# Side-chain swaps in a minibinder against a tick AMP-dependent synthetase/ligase domain protein

The target was an AMP-dependent synthetase/ligase domain-containing protein from Ixodidae.

Target sequence: MGQVSGAEQLTRRELFSRIQRYAAGFQQHGVSAGDRVCVHLSNTIDNVAAMYGCIFAGACLVLAKTSLREGELRYQLEDSDSTHVLSDVQFAEKGLFTMGEAEGFVSAATFKNMNEAFFQEYPVGDPKNTLLAIIYTSGTTGLPKGVEFTHYGFVANHFTMK

Starting binder: NDFDENLNEFLVFFAFILREVFRAEDEIEEGGDDSSEAVKEKFKFALKYVEPFVEALEELKEGDDDDGDNEELMEFLIEFAEDMEDFMRKYIN

Structure prediction before any mutation:
Amino acid sequence: MGQVSGAEQLTRRELFSRIQRYAAGFQQHGVSAGDRVCVHLSNTIDNVAAMYGCIFAGACLVLAKTSLREGELRYQLEDSDSTHVLSDVQFAEKGLFTMGEAEGFVSAATFKNMNEAFFQEYPVGDPKNTLLAIIYTSGTTGLPKGVEFTHYGFVANHFTMK
Amino acid sequence: NDFDENLNEFLVFFAFILREVFRAEDEIEEGGDDSSEAVKEKFKFALKYVEPFVEALEELKEGDDDDGDNEELMEFLIEFAEDMEDFMRKYIN
């Protein structure tokens, strides 16, 4: 049973269900396996569930720091070839999602009301060669550099750093 | 800041483990007798990473003395991971 945490309680089973519902919502709104989705969100329980929903939909996440300004975020979107953005901040891009309400955006927060039976699972066929995330660092040439991690490589990198 | 970036990286890392555990739980509920040993192997694999994940979350929590939203999320994630670990260990045994 999950612990009470502020205004929202979720059991383990309810969290899995919410992740699947987010994934179904993203899939119905054009997120396909292998798409790069830029995530620019603060860390709340619901935002984490939405982020996992993108992953379950088969997307590769492009992680953007919450402190990025519009120009910096636009650079990362272009450099990463992101097809979609999930953010609290409005941008003039097609296929943009927001966790709140904004004109011209799809509110992803409503996806937690989807029927999880609509989720179509795409298994990771080759975790050594399937991208999981792109993370930007300061480059030696001054421009941020996107570092690509596969499903297997991200696990191996974390284990080695410990 | 570095705390938020490090947390996101650990959450993304854990997504692979979550997917495997979730699939295995569905197999259990659907009555997959033939898959019982396969589920145990998936849980043994997942258990190798859950304890380091919890330790990493606790270290991030200690490094951030901020109150409010981060503490609630961290408590939720730690308790969620511990509940998942307990479930898997009971199933294997």

Binding was never measured, and every structure and outcome described here is a computed prediction.

## 1. D83->W

Binder D83, in helix 3, formed a salt bridge with target R12. The D83->W variant's predicted affinity stayed about level with that of the starting design, which remained the current lead. Tryptophan lay against R12, while binder E25 also lost its bridge to that arginine. Ring contact with the arginine may have offset the lost charge pairing.

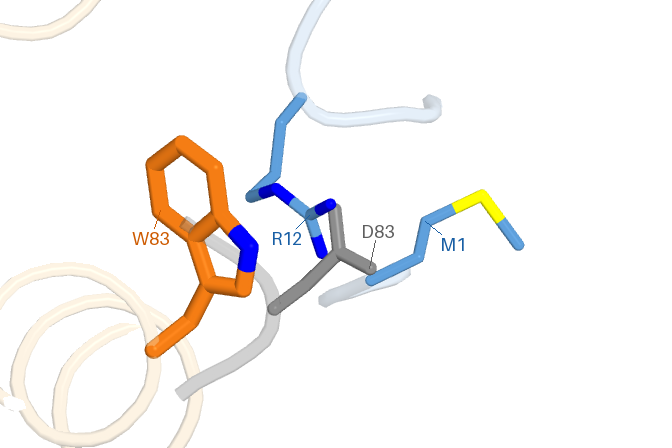
D83->W beside target R12, with the old side chain gray, the new one orange and target residues blue. The close-ups each come from a single predicted structure, whose polar contacts are dashed; the text goes by what most predictions agree on, which may be fewer bonds.

## 2. L11->F + V21->I

In binder helix 1, L11 touched target V48 and M51 and hydrogen-bonded through its backbone to Y52, while V21 grazed target F16. This mutant was predicted to bind less tightly than the current lead. It could not be placed reliably on the target. A phenyl ring may have been too bulky at position 11, although the second swap could have contributed.

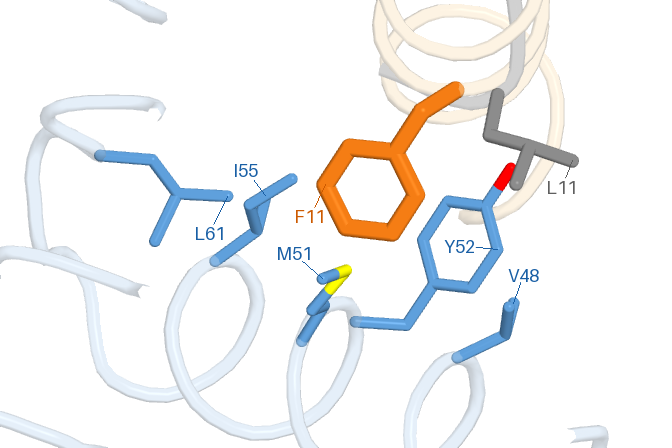
L11->F with target V48, M51, Y52, I55 and L61.

## 3. L18->W + D26->W

Binder L18 rested against target F16 and Y52, whereas D26, further along helix 1, had no lasting contact. Computed binding was essentially unaltered, and neither swap was kept. W18 retained only the Y52 contact, and W26 merely brushed target F16, so the larger rings apparently found little extra surface to bury.

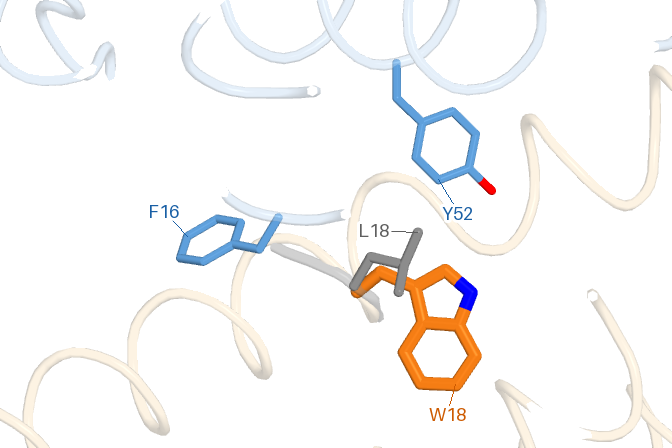
L18->W with target F16 and Y52.

## 4. A15->W

Binder A15, midway along helix 1, touched target Y52 and I55. The variant's predicted affinity rose far above that of the current lead, and it became the new lead. Tryptophan kept both contacts and reached target F56 and L132, probably filling a hydrophobic hollow that a methyl group had left mostly empty. Binder R19 lost its contacts with target I55 and F56, but binder D2 and D4 engaged target K65.

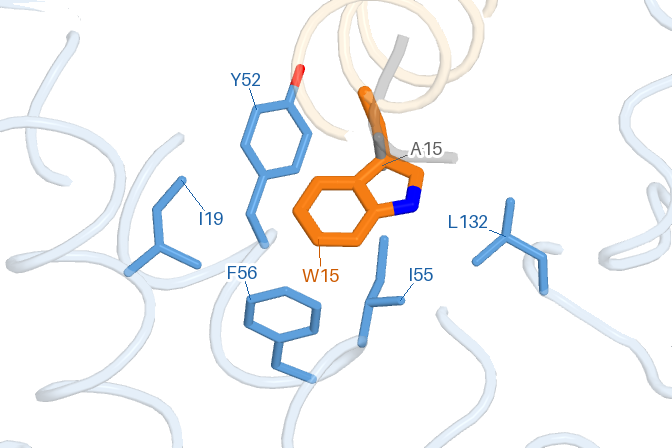
A15->W among target I19, Y52, I55, F56 and L132.

## 5. W15->V + D69->I

Binder W15 sat among target Y52, I55, F56 and L132, and D69, in helix 3, lightly touched target N43. The mutant was expected to bind far less tightly than the current lead. No dependable binding mode emerged. Valine is too short to span the hollow and favors helices poorly, a plausible cause, though its effect was not separated from that of D69->I.

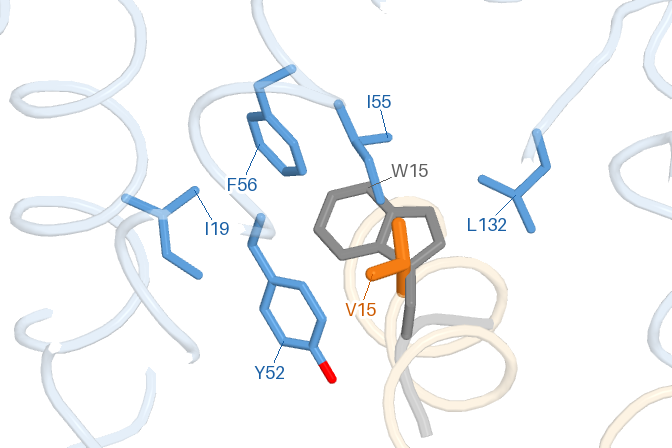
W15->V among target I19, Y52, I55, F56 and L132.

## 6. D4->L + E5->V

At the start of helix 1, binder D4 touched target K65 and hydrogen-bonded to T66. Binder E5 formed a salt bridge with target K65, touched T137 and hydrogen-bonded to S138. The calculation gave much weaker binding for this pair. The binder's position became uncertain, perhaps because two hydrocarbon side chains could neither balance the lysine's charge nor accept hydrogen bonds from the polar loops.

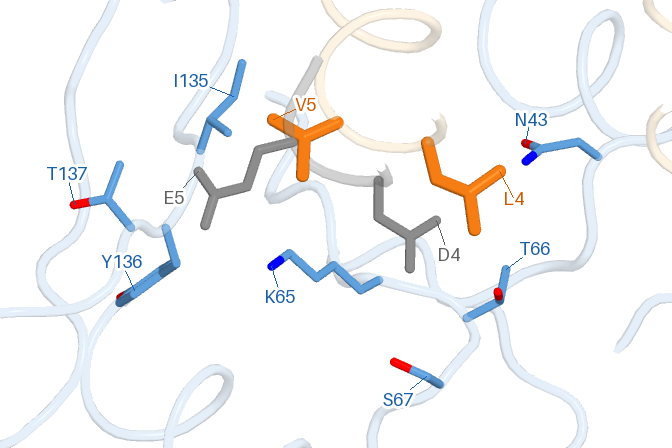
D4->L + E5->V near target K65, T66, S67 and T137.

## 7. W15->A + F16->V

Binder W15 occupied its hydrophobic hollow, and the neighboring F16 touched target L132, G153 and V155. Predicted affinity sank below that of the current lead. A15 reached only target Y52, V16 reached only V155, and binder D2 and D4 lost hold of target K65. The result was consistent with a need for bulk at position 15, although both side chains had shrunk together.

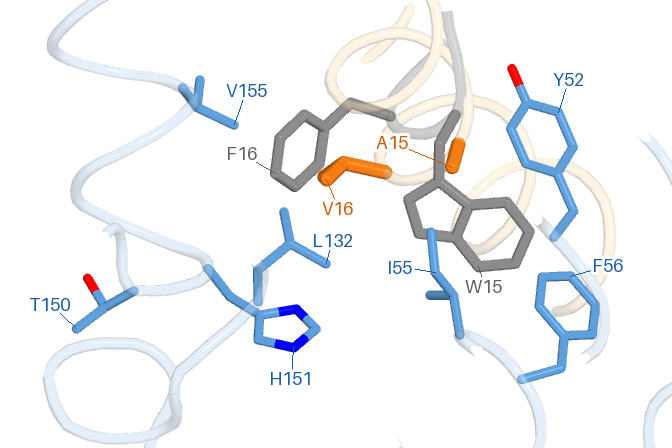
W15->A + F16->V with target Y52, I55, F56, L132 and V155.

## 8. N8->V

Binder N8, in helix 1, lay against the target strand residues L63 and I135. The N8->V variant was predicted to bind far less tightly than the current lead. Valine touched the same two residues, but the binder shifted, and its D2, D4 and E5 lost contacts with target K65. Branching next to the backbone, or the loss of the polar amide, may have unsettled this end of the helix.

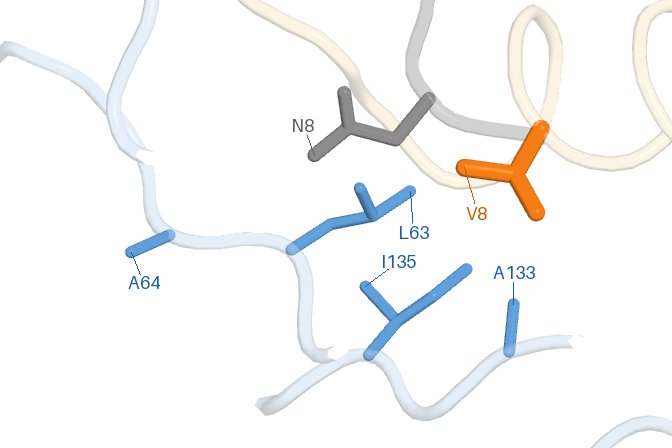
N8->V with target L63, A64, A133 and I135.

## 9. L73->R + E75->R

In helix 3, binder L73 nestled against target N43, I45 and V48, while E75 made no persistent contact. Modelled binding was much weaker than for the current lead. The complex had no well-defined arrangement. Forcing a charged arginine against I45 and V48 was the likelier cause, though the charge reversal at position 75 could also have mattered.

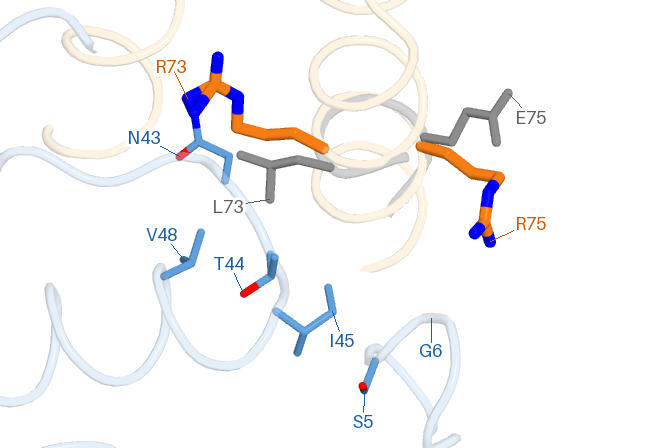
L73->R + E75->R near target N43, T44, I45 and V48.

## 10. L11->Q + V21->E

Binder L11 still contacted target V48, M51 and Y52, and V21 now just reached target R12. The mutant's predicted affinity fell far below that of the current lead. Its placement on the target was unresolved. Burying a polar amide in the nonpolar site at position 11 was probably costly, but V21->E was not tested alone.

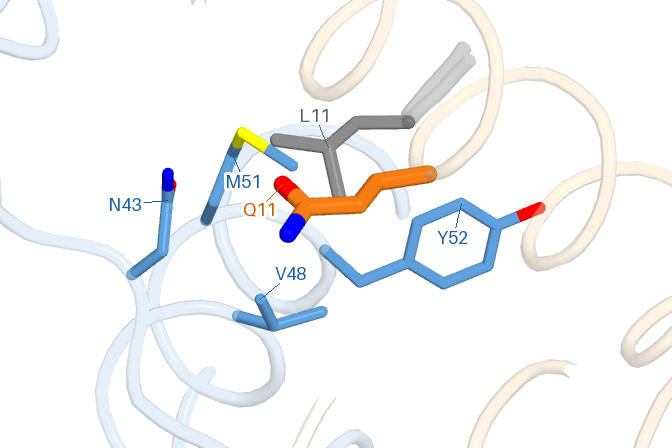
L11->Q with target N43, V48, M51 and Y52.

## 11. N8->Q

Binder N8, which touched target L63 and I135, was this time lengthened by one methylene group. The variant was expected to bind about as tightly as the current lead and was not adopted. Glutamine preserved both contacts. Set beside N8->V, this suggested that the site accepts an amide of either length more readily than a short, branched hydrocarbon.

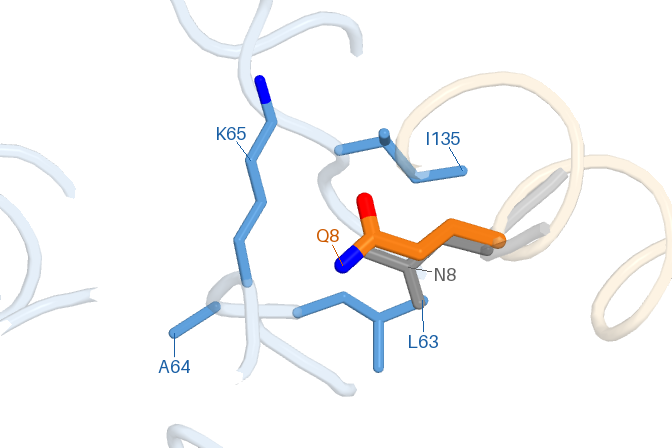
N8->Q with target L63, A64, K65 and I135.

## 12. Y49->E + P52->E

In helix 2, binder Y49 touched target A156, and P52 skimmed target F159. Tighter binding was computed for this mutant, which became the current lead. E49 made no stable contact and E52 only grazed target T160, so the contacts did not explain the gain. Removing a proline may have steadied helix 2, but neither swap was isolated.

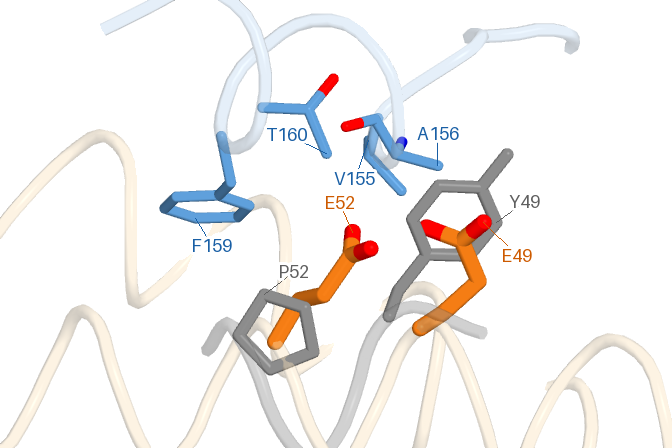
Y49->E + P52->E near target V155, A156, F159 and T160.

## 13. V12->Y + F87->Y

Binder V12, in helix 1, fitted against target I135 and F149, and F87, in helix 3, leaned on target R12. The variant's predicted affinity dropped far below that of the current lead. Y87 kept its partner, but Y12 met a different set: target M51, I55, L61, L63 and F154. Binder D4 and E5 also lost contacts with the target's loop region and T137. The large ring at position 12 may have displaced helix 1 despite touching more residues, though a cost from F87->Y could not be excluded.

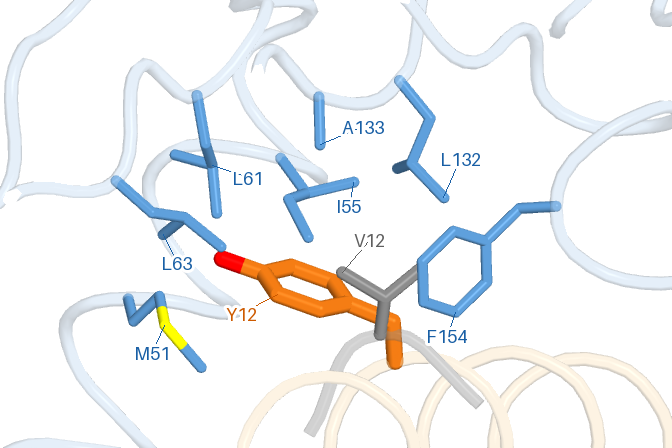
V12->Y among target M51, I55, L61, L63 and F154.

## 14. W15->P

Besides its side-chain contacts in the hollow, binder W15 now made a backbone hydrogen bond to target Y52. The mutant was predicted to bind much less tightly than the current lead. No trustworthy complex was obtained. Proline removed the large ring and probably also distorted helix 1, since it has no backbone NH to continue the helical hydrogen bonds.

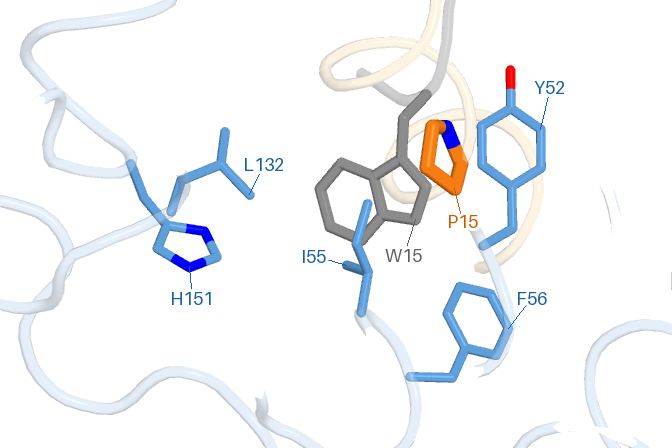
W15->P with target Y52, I55, F56 and L132.

## 15. L11->I + F80->Q

Binder L11 touched target V48 and M51, and F80, in helix 3, covered target T11, R12 and L15. Computed binding tightened, and this mutant replaced the current lead. I11 lay against target V48 and Y52 and kept the backbone hydrogen bond to Y52, while Q80 hydrogen-bonded to the backbone of target L10. Binder F14 also gained contact with target L15. Unlike phenylalanine or glutamine, isoleucine preserved both the size and the nonpolar character of leucine, which may explain why it was accommodated. The gain could have come from either swap or both.

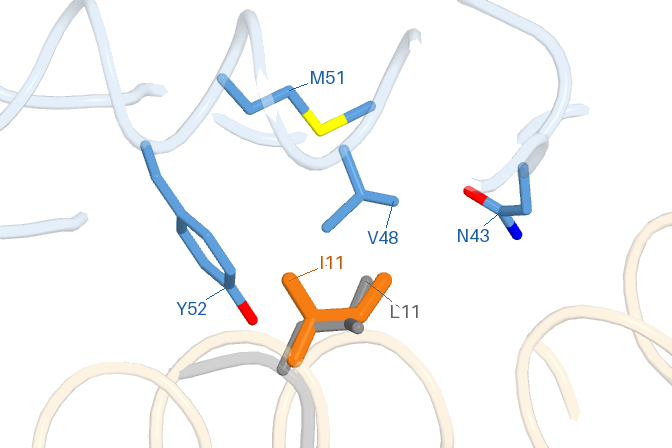
L11->I with target N43, V48, M51 and Y52.

## 16. E5->R

Binder E5 retained its salt bridge to target K65, its contact with T137 and its hydrogen bonds to S138. The E5->R variant's predicted affinity slipped below that of the current lead. Arginine made only glancing contact with target I135 and V147, and binder D4 replaced D2 in bridging to K65. A positive charge was probably unwelcome beside the lysine, which supported a preference for an acid at position 5.

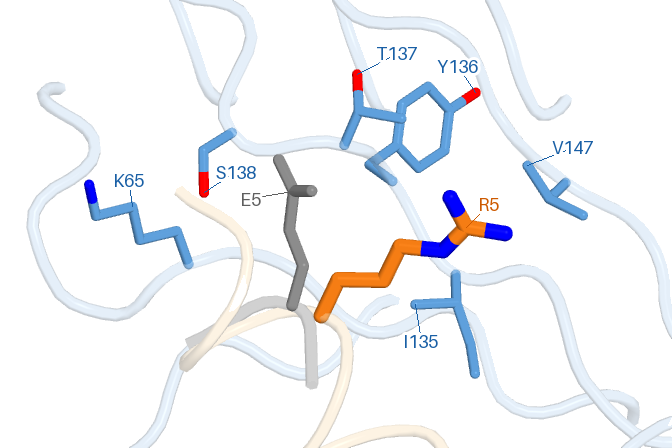
E5->R near target K65, I135, T137, S138 and V147.

## 17. F10->Q + E49->Q

Binder F10, in helix 1, touched target F159, and E49 had by now settled against target F154 and A156. This mutant was expected to bind less tightly than the current lead. Neither glutamine held a contact, and binder D2 and D4 disengaged from target K65. Loss of the aromatic pairing with F159 was a plausible cause, although neutralizing position 49 may have shared in it.

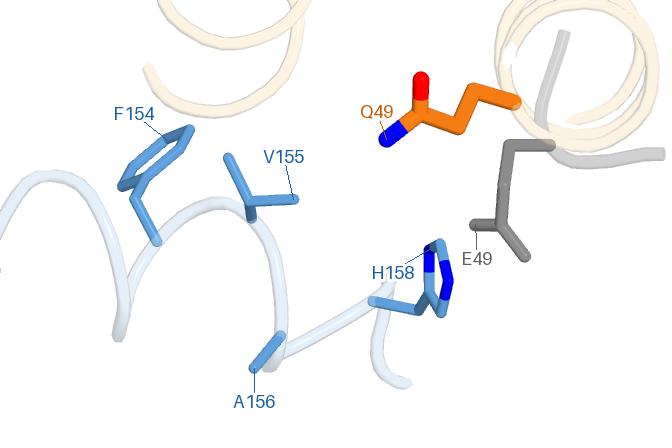
E49->Q near target F154, V155, A156 and H158.

## What the predictions favor against this target

The best design was mutant 15, which carried L11->I + A15->W + Y49->E + P52->E + F80->Q. Its interface was modelled with confidence, and it was predicted to bind far more tightly than the starting design.

Final binder: NDFDENLNEFIVFFWFILREVFRAEDEIEEGGDDSSEAVKEKFKFALKEVEEFVEALEELKEGDDDDGDNEELMEFLIEQAEDMEDFMRKYIN

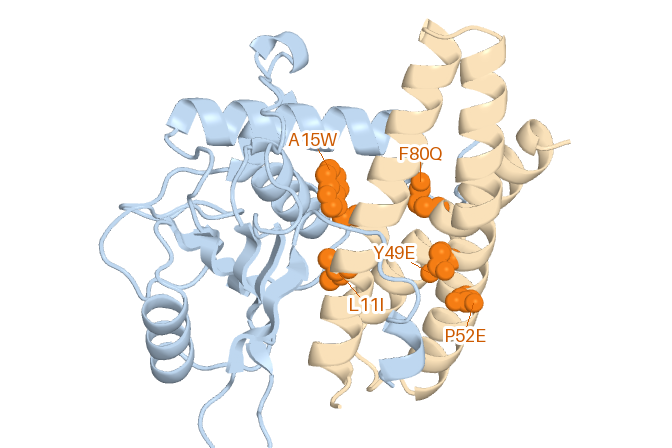
The final complex, with the target pale blue, the binder pale orange and the side chains that differ from the start as orange spheres.

The predictions favored a binder whose first helix carried most of the interface. The clearest preference was for tryptophan at binder position 15, among target I19, Y52, I55, F56 and L132; designs with alanine, valine or proline there all fared worse. Nearby sites appeared to need more modest side chains: isoleucine or leucine at binder position 11, against target V48, and valine at 12, against target I135 and F149.

At the binder's N-terminal end, the models favored acids around target K65, especially glutamate at position 5, and asparagine or glutamine at position 8. With less certainty, since the evidence came from paired swaps, they favored phenylalanine at binder positions 10 and 16, leucine at 73 against target I45 and V48, glutamates at 49 and 52, and glutamine at 80. Binder acids also paired with target R12, although the bridge from position 83 appeared replaceable.

The changes to avoid were those that accompanied weaker predicted binding: shrinking binder position 15, placing an aromatic ring at 11 or 12, putting polar or charged groups at 11 or 73, introducing valine at 8, and removing or reversing the negative charge beside target K65.